Side-chain swaps in a minibinder against a DUF1876 protein

A lone tryptophan sits on the first strand of the target, a DUF1876 domain-containing protein from Euzebyales. That strand and a long helix form most of the site for a 90-residue minibinder.

Target sequence: MAETKTWTAEVVLEETADHTDATVTLRTGDAECTARGAARRNPHDPNVPRIGEELATARALTELSSKLLEESAKILENHVGHPVKLTR

Starting binder: DSESRKSRILAILQVVIPFLAFVINLLAFLSGGEVPEGVTVKAKAEQISPRRMKITLTITIDTVTADADTVEEQIKEAQEKLKKALEELS

All structures and effects on binding here are computed, not measured. Each mutant is made from the parent sequence, meaning the best design so far. Residues belong to the binder unless marked as the target's.

Mutant 1 combines L26F, M53R and Q79M. L26 in helix 1 rests on target S72, M53 in strand 2 meets target L13 through backbone and side chain, and Q79 in helix 2 grazes target V84 and K85. The modelled interaction gets weaker. The binder shifts, putting F26 against target A58 and L61, and M79 against target L69 and T87. R53 forms a salt bridge with target E53 but lies near target R50. That repulsion may contribute, as may the loss of the R5 and R8 salt bridges.

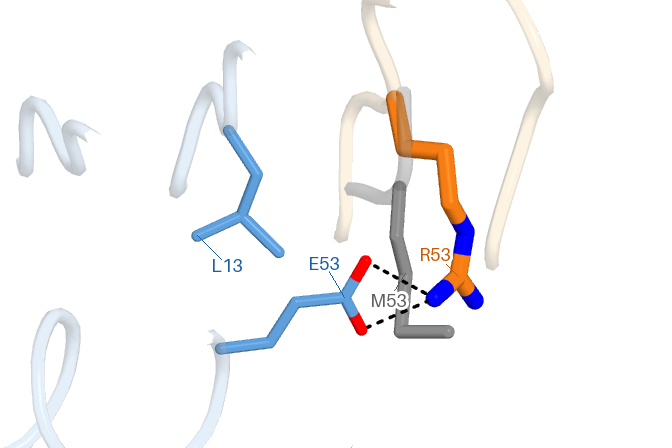
M53R beside target L13 and E53, with the old side chain gray, the new one orange and target residues blue. The close-ups each come from a single predicted structure, whose polar contacts are dashed; the discussion ignores those that don't recur across predictions.

Mutant 2 carries V16I, R52K and D62T. V16 in helix 1 touches target A58 and L61. In strand 2, R52 lies on target V12 and pairs with target E14, while D62 hydrogen-bonds to target T4. This set comes out ahead in the prediction and becomes the parent sequence. I16 now reaches target V11, K52 keeps both neighbors without the salt bridge, and T62 makes little contact. The binder resettles with A11 on target E54 and I12 on target L13, perhaps a better fit for helix 1, though no single swap can be credited.

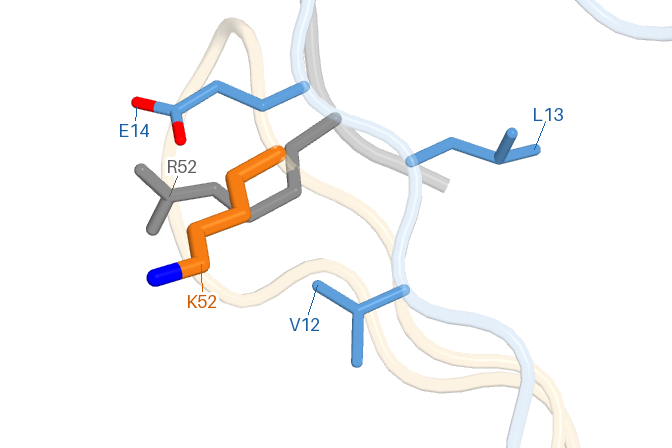
R52K with target V12, L13 and E14.

Mutant 3 brings together V15L, M53R and A78I. V15 in helix 1 sits against target E54, T57 and A58, M53 shares a backbone bond with target L13, and A78 in helix 2 has no lasting contact. The combination is computed to be unfavorable. R53 pairs with target E53 and I78 reaches target L69, but the binder moves and L15 leaves the target helix. Displacing helix 1 probably outweighs the gains.

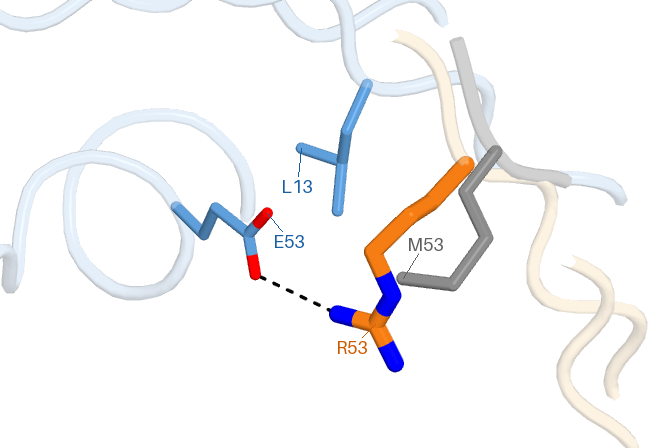
M53R with target L13 and E53.

Mutant 4 is I61A alone, in strand 2, where the isoleucine bonds to the backbone of target K5 and leans on target W7. The swap is predicted to be advantageous and joins the parent sequence. Alanine keeps both contacts, while I16 gains target T57 and L61, and F19 gains target A58. Trimming the side chain to a methyl may let helix 1 settle while still touching the tryptophan.

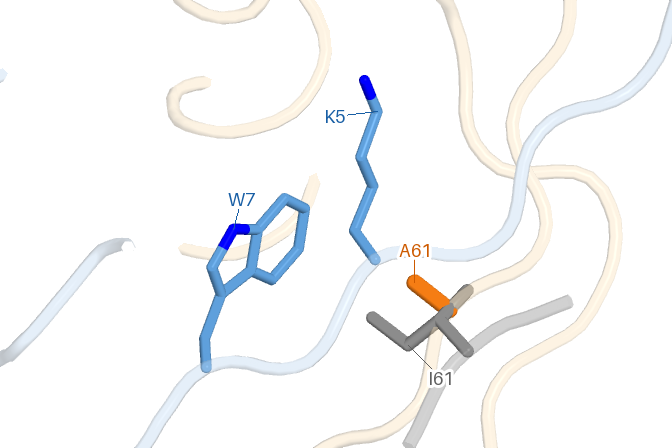
I61A with target K5 and W7.

Mutant 5 contains I12L, T63P and A78I. I12 in helix 1 touches target L13 and E53, T63 in strand 2 bonds to the backbone of target E3, and A78 has no steady partner. The modelled interaction gets much weaker. In a shifted pose, L12 meets target E54, I78 finds nothing, and P63 touches target E3 and K5 without the backbone bond. Proline has no amide hydrogen, so it plausibly frays the strand pairing.

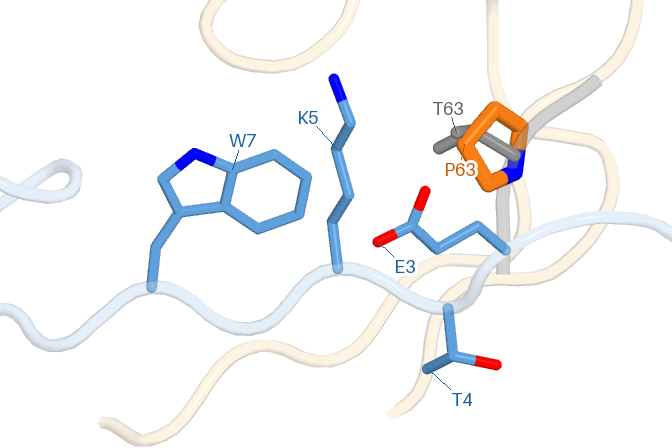
T63P with target E3, T4, K5 and W7.

Mutant 6 isolates V15L, replacing a valine that contacts target E54 and A58. It comes out behind in the prediction. Leucine touches target E54 and T57, while I16 loses target T57. The longer side chain seems to compete with its neighbor where the helices meet.

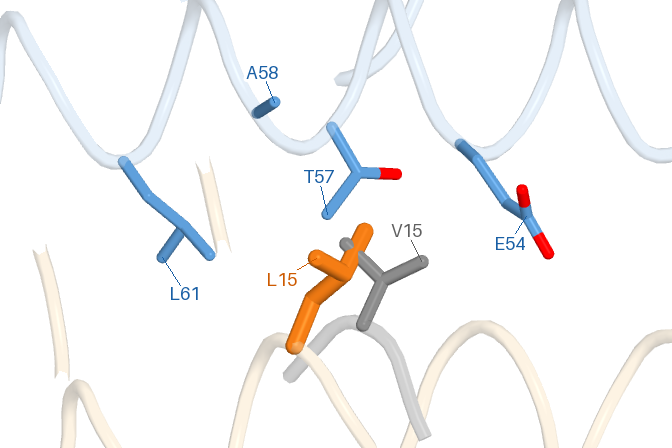
V15L with target E54, T57, A58 and L61.

Mutant 7 is V35L, at a strand 1 position with no persistent target contact. It is predicted to be severely damaging. Leucine also stays clear of the target, yet the binder moves, losing the R8 salt bridge to target E53 and the I12 contacts. Local contacts do not explain this, although altered packing within the binder might.

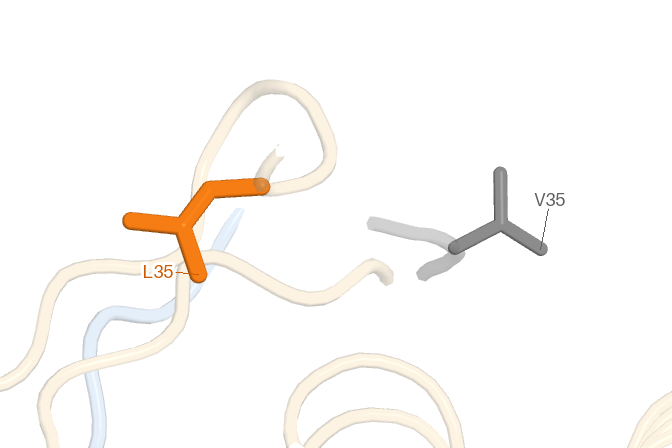
V35L with the old binder laid onto the new pose and no target residue close enough to draw.

Mutant 8 has F29Y, S31K and R51K. In helix 1, F29 covers target S72, I75 and L76, and S31 skims target K5 and W7. Loop residue R51 holds target E15 by a backbone bond and packing. The set is computed to be highly unfavorable. K51 preserves those contacts, but neither Y29 nor K31 engages the target. A hydroxyl may suit the largely nonpolar patch under F29 poorly, though that swap is not isolated.

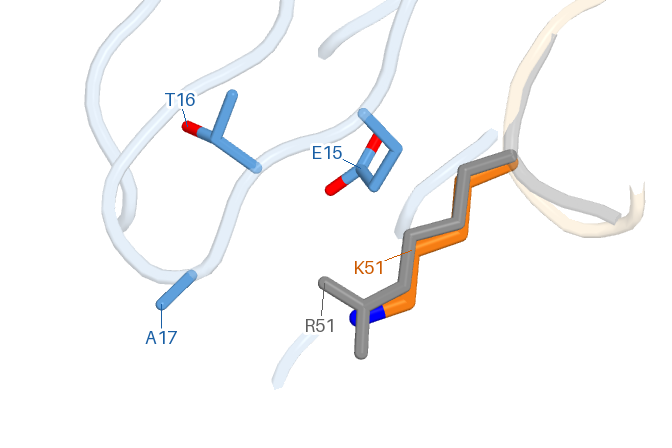
R51K with target E15, T16 and A17.

Mutant 9 joins I59Y to T63P and A78I. I59 in strand 2 both bonds to and lies against target W7, T63 pairs with target E3, and A78 is unengaged. The prediction puts it far behind. Y59 retains the tryptophan contacts and I78 touches target L69, but the pose changes and P63 again lacks the backbone bond, making proline a likely contributor.

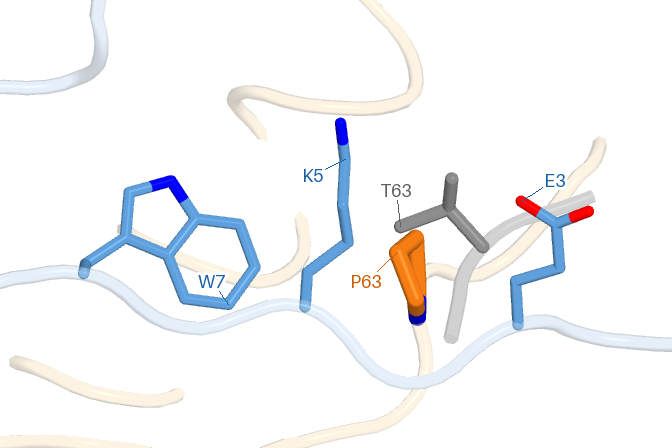
T63P with target E3, K5 and W7.

Mutant 10, R51N, changes the loop residue that pairs with target E15. The swap is predicted to be tolerated, with no clear change, and the parent sequence keeps arginine. Asparagine retains the contacts and adds a hydrogen bond to the backbone of target E15. This position appears to work mainly through its own backbone.

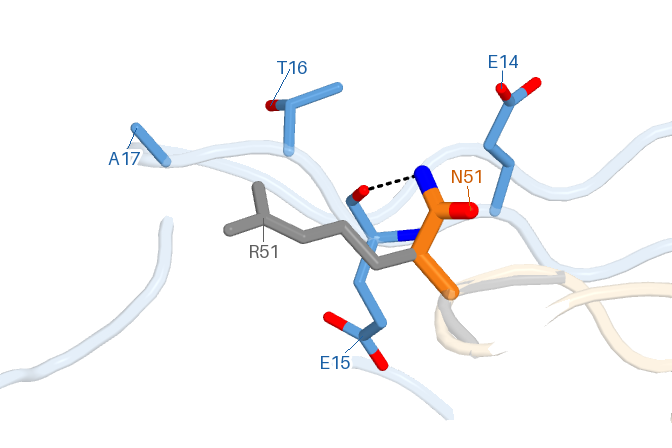
R51N with target E14, E15, T16 and A17.

Mutant 11 groups L10M, R51N and T63P. L10 in helix 1 has no regular partner, while R51 and T63 bond to target E15 and E3 respectively. The modelled interaction weakens sharply. M10 stays off the target, N51 behaves as before, and P63 trades its backbone bond for contact with target K5. Since R51N alone is tolerated, suspicion falls on proline, though L10M is not excluded.

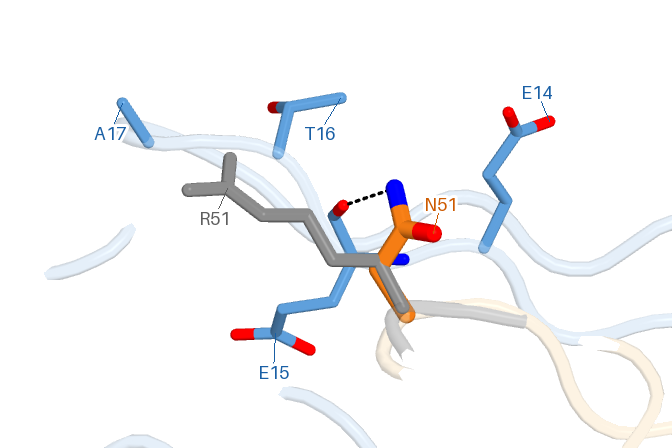
R51N beside target residues E14 to A17.

Mutant 12 introduces K6R, I59Y and Q79A. K6 in helix 1 makes no stable contact, I59 lies on target W7, and Q79 hydrogen-bonds to the backbone of target T87. Together they are predicted to be very damaging. R6 touches target I51 and pairs with target E54, Y59 keeps the tryptophan, and A79 meets target L86 without the hydrogen bond. The pose shifts, and the new salt bridge may draw helix 1 out of place.

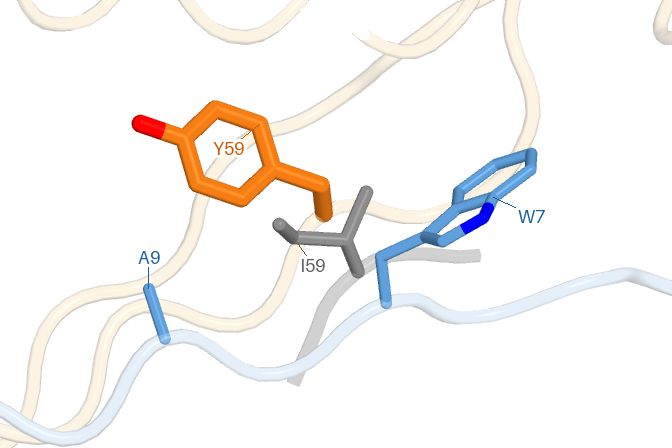
I59Y with target W7 and A9.

Mutant 13 consists of I24F in helix 1, K52L in strand 2 and I75L in helix 2. The old residues touch target W7, V12 and L86 respectively. It falls far behind in the prediction. Those contacts survive, F24 adds target L26, T28 and L68, and L52 adds target E14. The contacts offer no clear cause, though crowding beside the tryptophan and removing a positive charge near a glutamate are both possible.

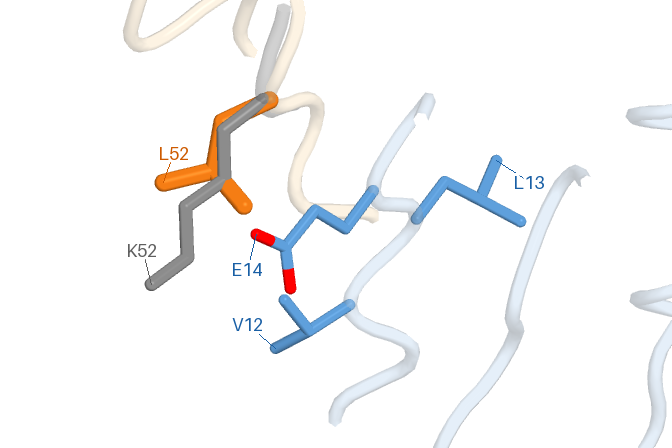
K52L with target V12, L13 and E14.

Mutant 14 makes the swaps F19L, L27I and T63R. In helix 1, F19 spans target A58, L61 and T62, and L27 nestles among target W7, L26, T28 and L68. T63 pairs with target E3. The result is computed to be strongly unfavorable. As the binder shifts, L19 disengages and I27 moves to target L68, E71 and S72. R63 keeps the backbone bond and adds a salt bridge to target E3, though near the positive target K5. Lost hydrophobic packing is a plausible cause.

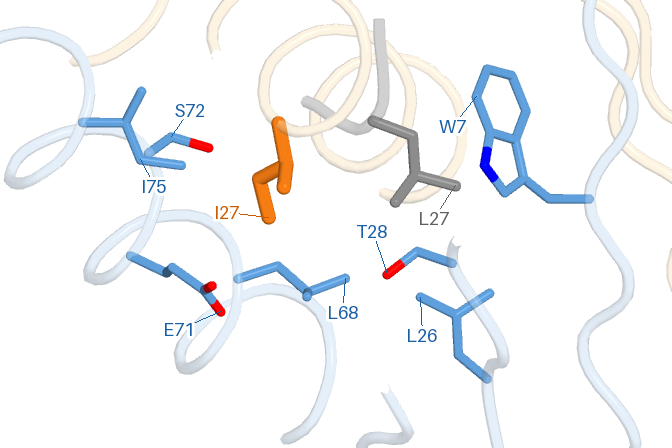
L27I with target W7, L26, T28, L68, E71, S72 and I75.

Mutant 15 is S49G, at a strand 1 serine outside the interface. The modelled interaction is essentially unchanged, and the swap is not kept. Glycine makes no steady contact either, suggesting that this side chain matters little.

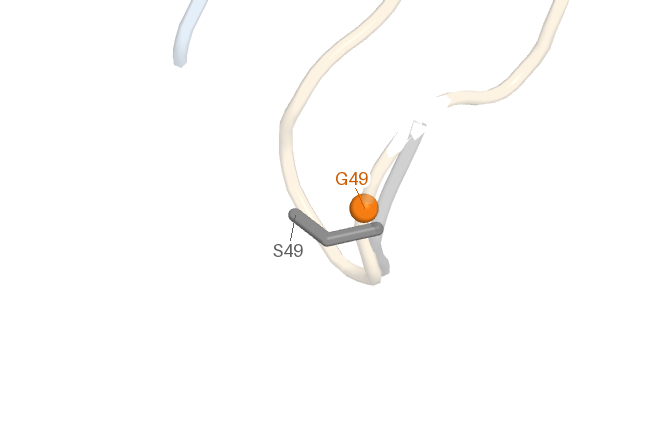
S49G, with no target residue near enough to draw.

Mutant 16 combines R8E, F29R and E72K. R8 in helix 1 touches target R50 and pairs with target E53, F29 covers target S72, I75 and L76, and E72 in helix 2 rests on target V84. The predicted damage is large. E8 and R29 both disengage, and K72 only brushes target L69 in the altered pose. An acid facing a glutamate and a charge over a nonpolar patch could each be costly.

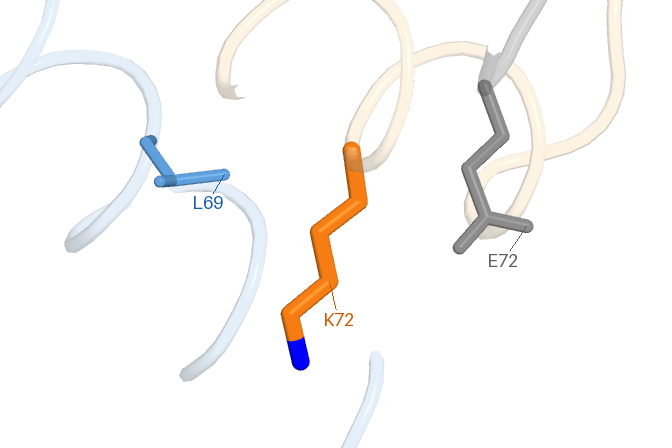
E72K near target L69, with the old binder laid onto the new pose.

Mutant 17 is the single swap L26Y, at a leucine lying against target L68 and L69. It comes out far behind in the prediction. Tyrosine contacts target S72 instead, F29 loses that serine, and F19 loses target A58 and T62. The larger, more polar ring probably fits poorly against the leucines and disturbs packing along the helix.

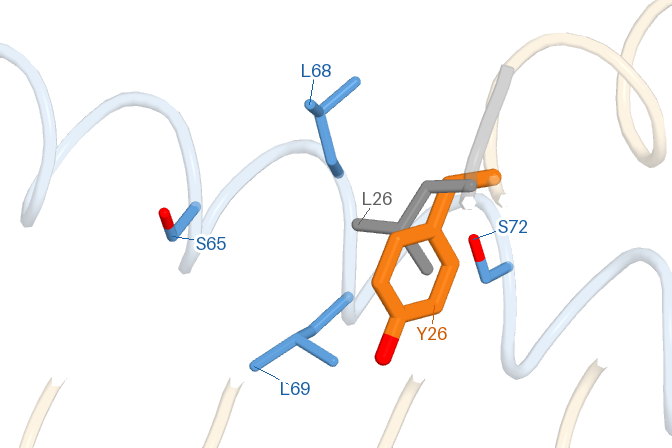
L26Y with target S65, L68, L69 and S72.

Mutant 18 carries R51Q, A61G and E72Y. R51 pairs with target E15, A61 bonds to target K5 and touches target W7, and E72 meets target V84. The modelled interaction becomes much weaker. Q51 keeps its contacts, and Y72 adds target L86 and a bond to the backbone of target K85. G61 retains its backbone bond but loses the tryptophan. The missing methyl and added flexibility may be responsible, though the other swaps could contribute.

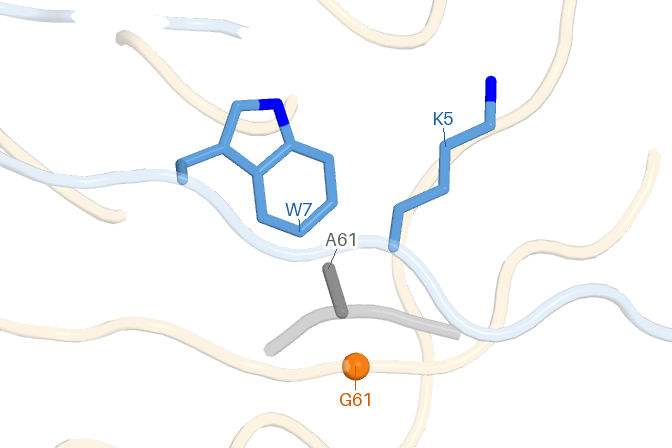
A61G with target K5 and W7.

The best design overall is mutant 4, which carries V16I, R52K, I61A and D62T and comes out far ahead of the start in the prediction.

Final binder: DSESRKSRILAILQVIIPFLAFVINLLAFLSGGEVPEGVTVKAKAEQISPRKMKITLTITATTVTADADTVEEQIKEAQEKLKKALEELS

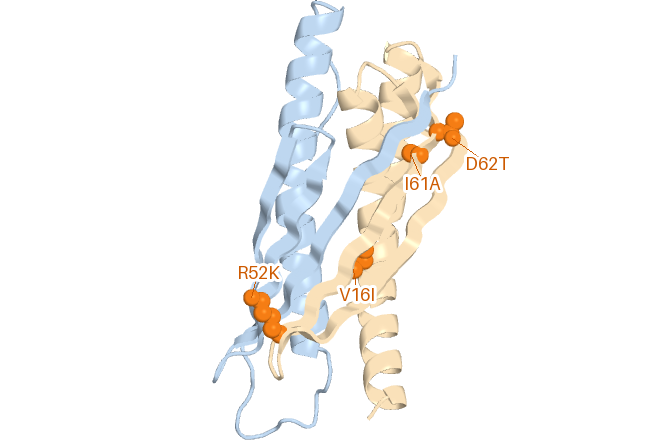
The final complex, with the target pale blue, the binder pale orange and side chains that differ from the start as orange spheres.

Against this target, the predictions favor a binder that pairs its backbone with the target's first strand, from target E3 to E15, using the odd-numbered positions from 51 to 63. Target W7 is surrounded by nonpolar I24, L27, I59 and A61, with alanine preferred to isoleucine at 61. Position 51 accepts asparagine as well as arginine.

Along the target helix, they favor closely sized hydrophobic residues: valine at 15, leucine at 26 and, on evidence from combined swaps only, isoleucine at 12 and 16 and phenylalanine at 19 and 29. R8 supplies a positive partner for target E53, and Q79 a hydrogen bond to the target's tail.

The clearest swaps to avoid are the enlargements V15L, L26Y and V35L, each predicted to be damaging alone. Proline at 63, arginine at 53, glycine at 61 and more polar residues at 29 are also suspect, though they appear only alongside other swaps. Added contacts are a poor guide, because the modelled interaction often weakens when they come at the expense of strand pairing or the seating of helix 1.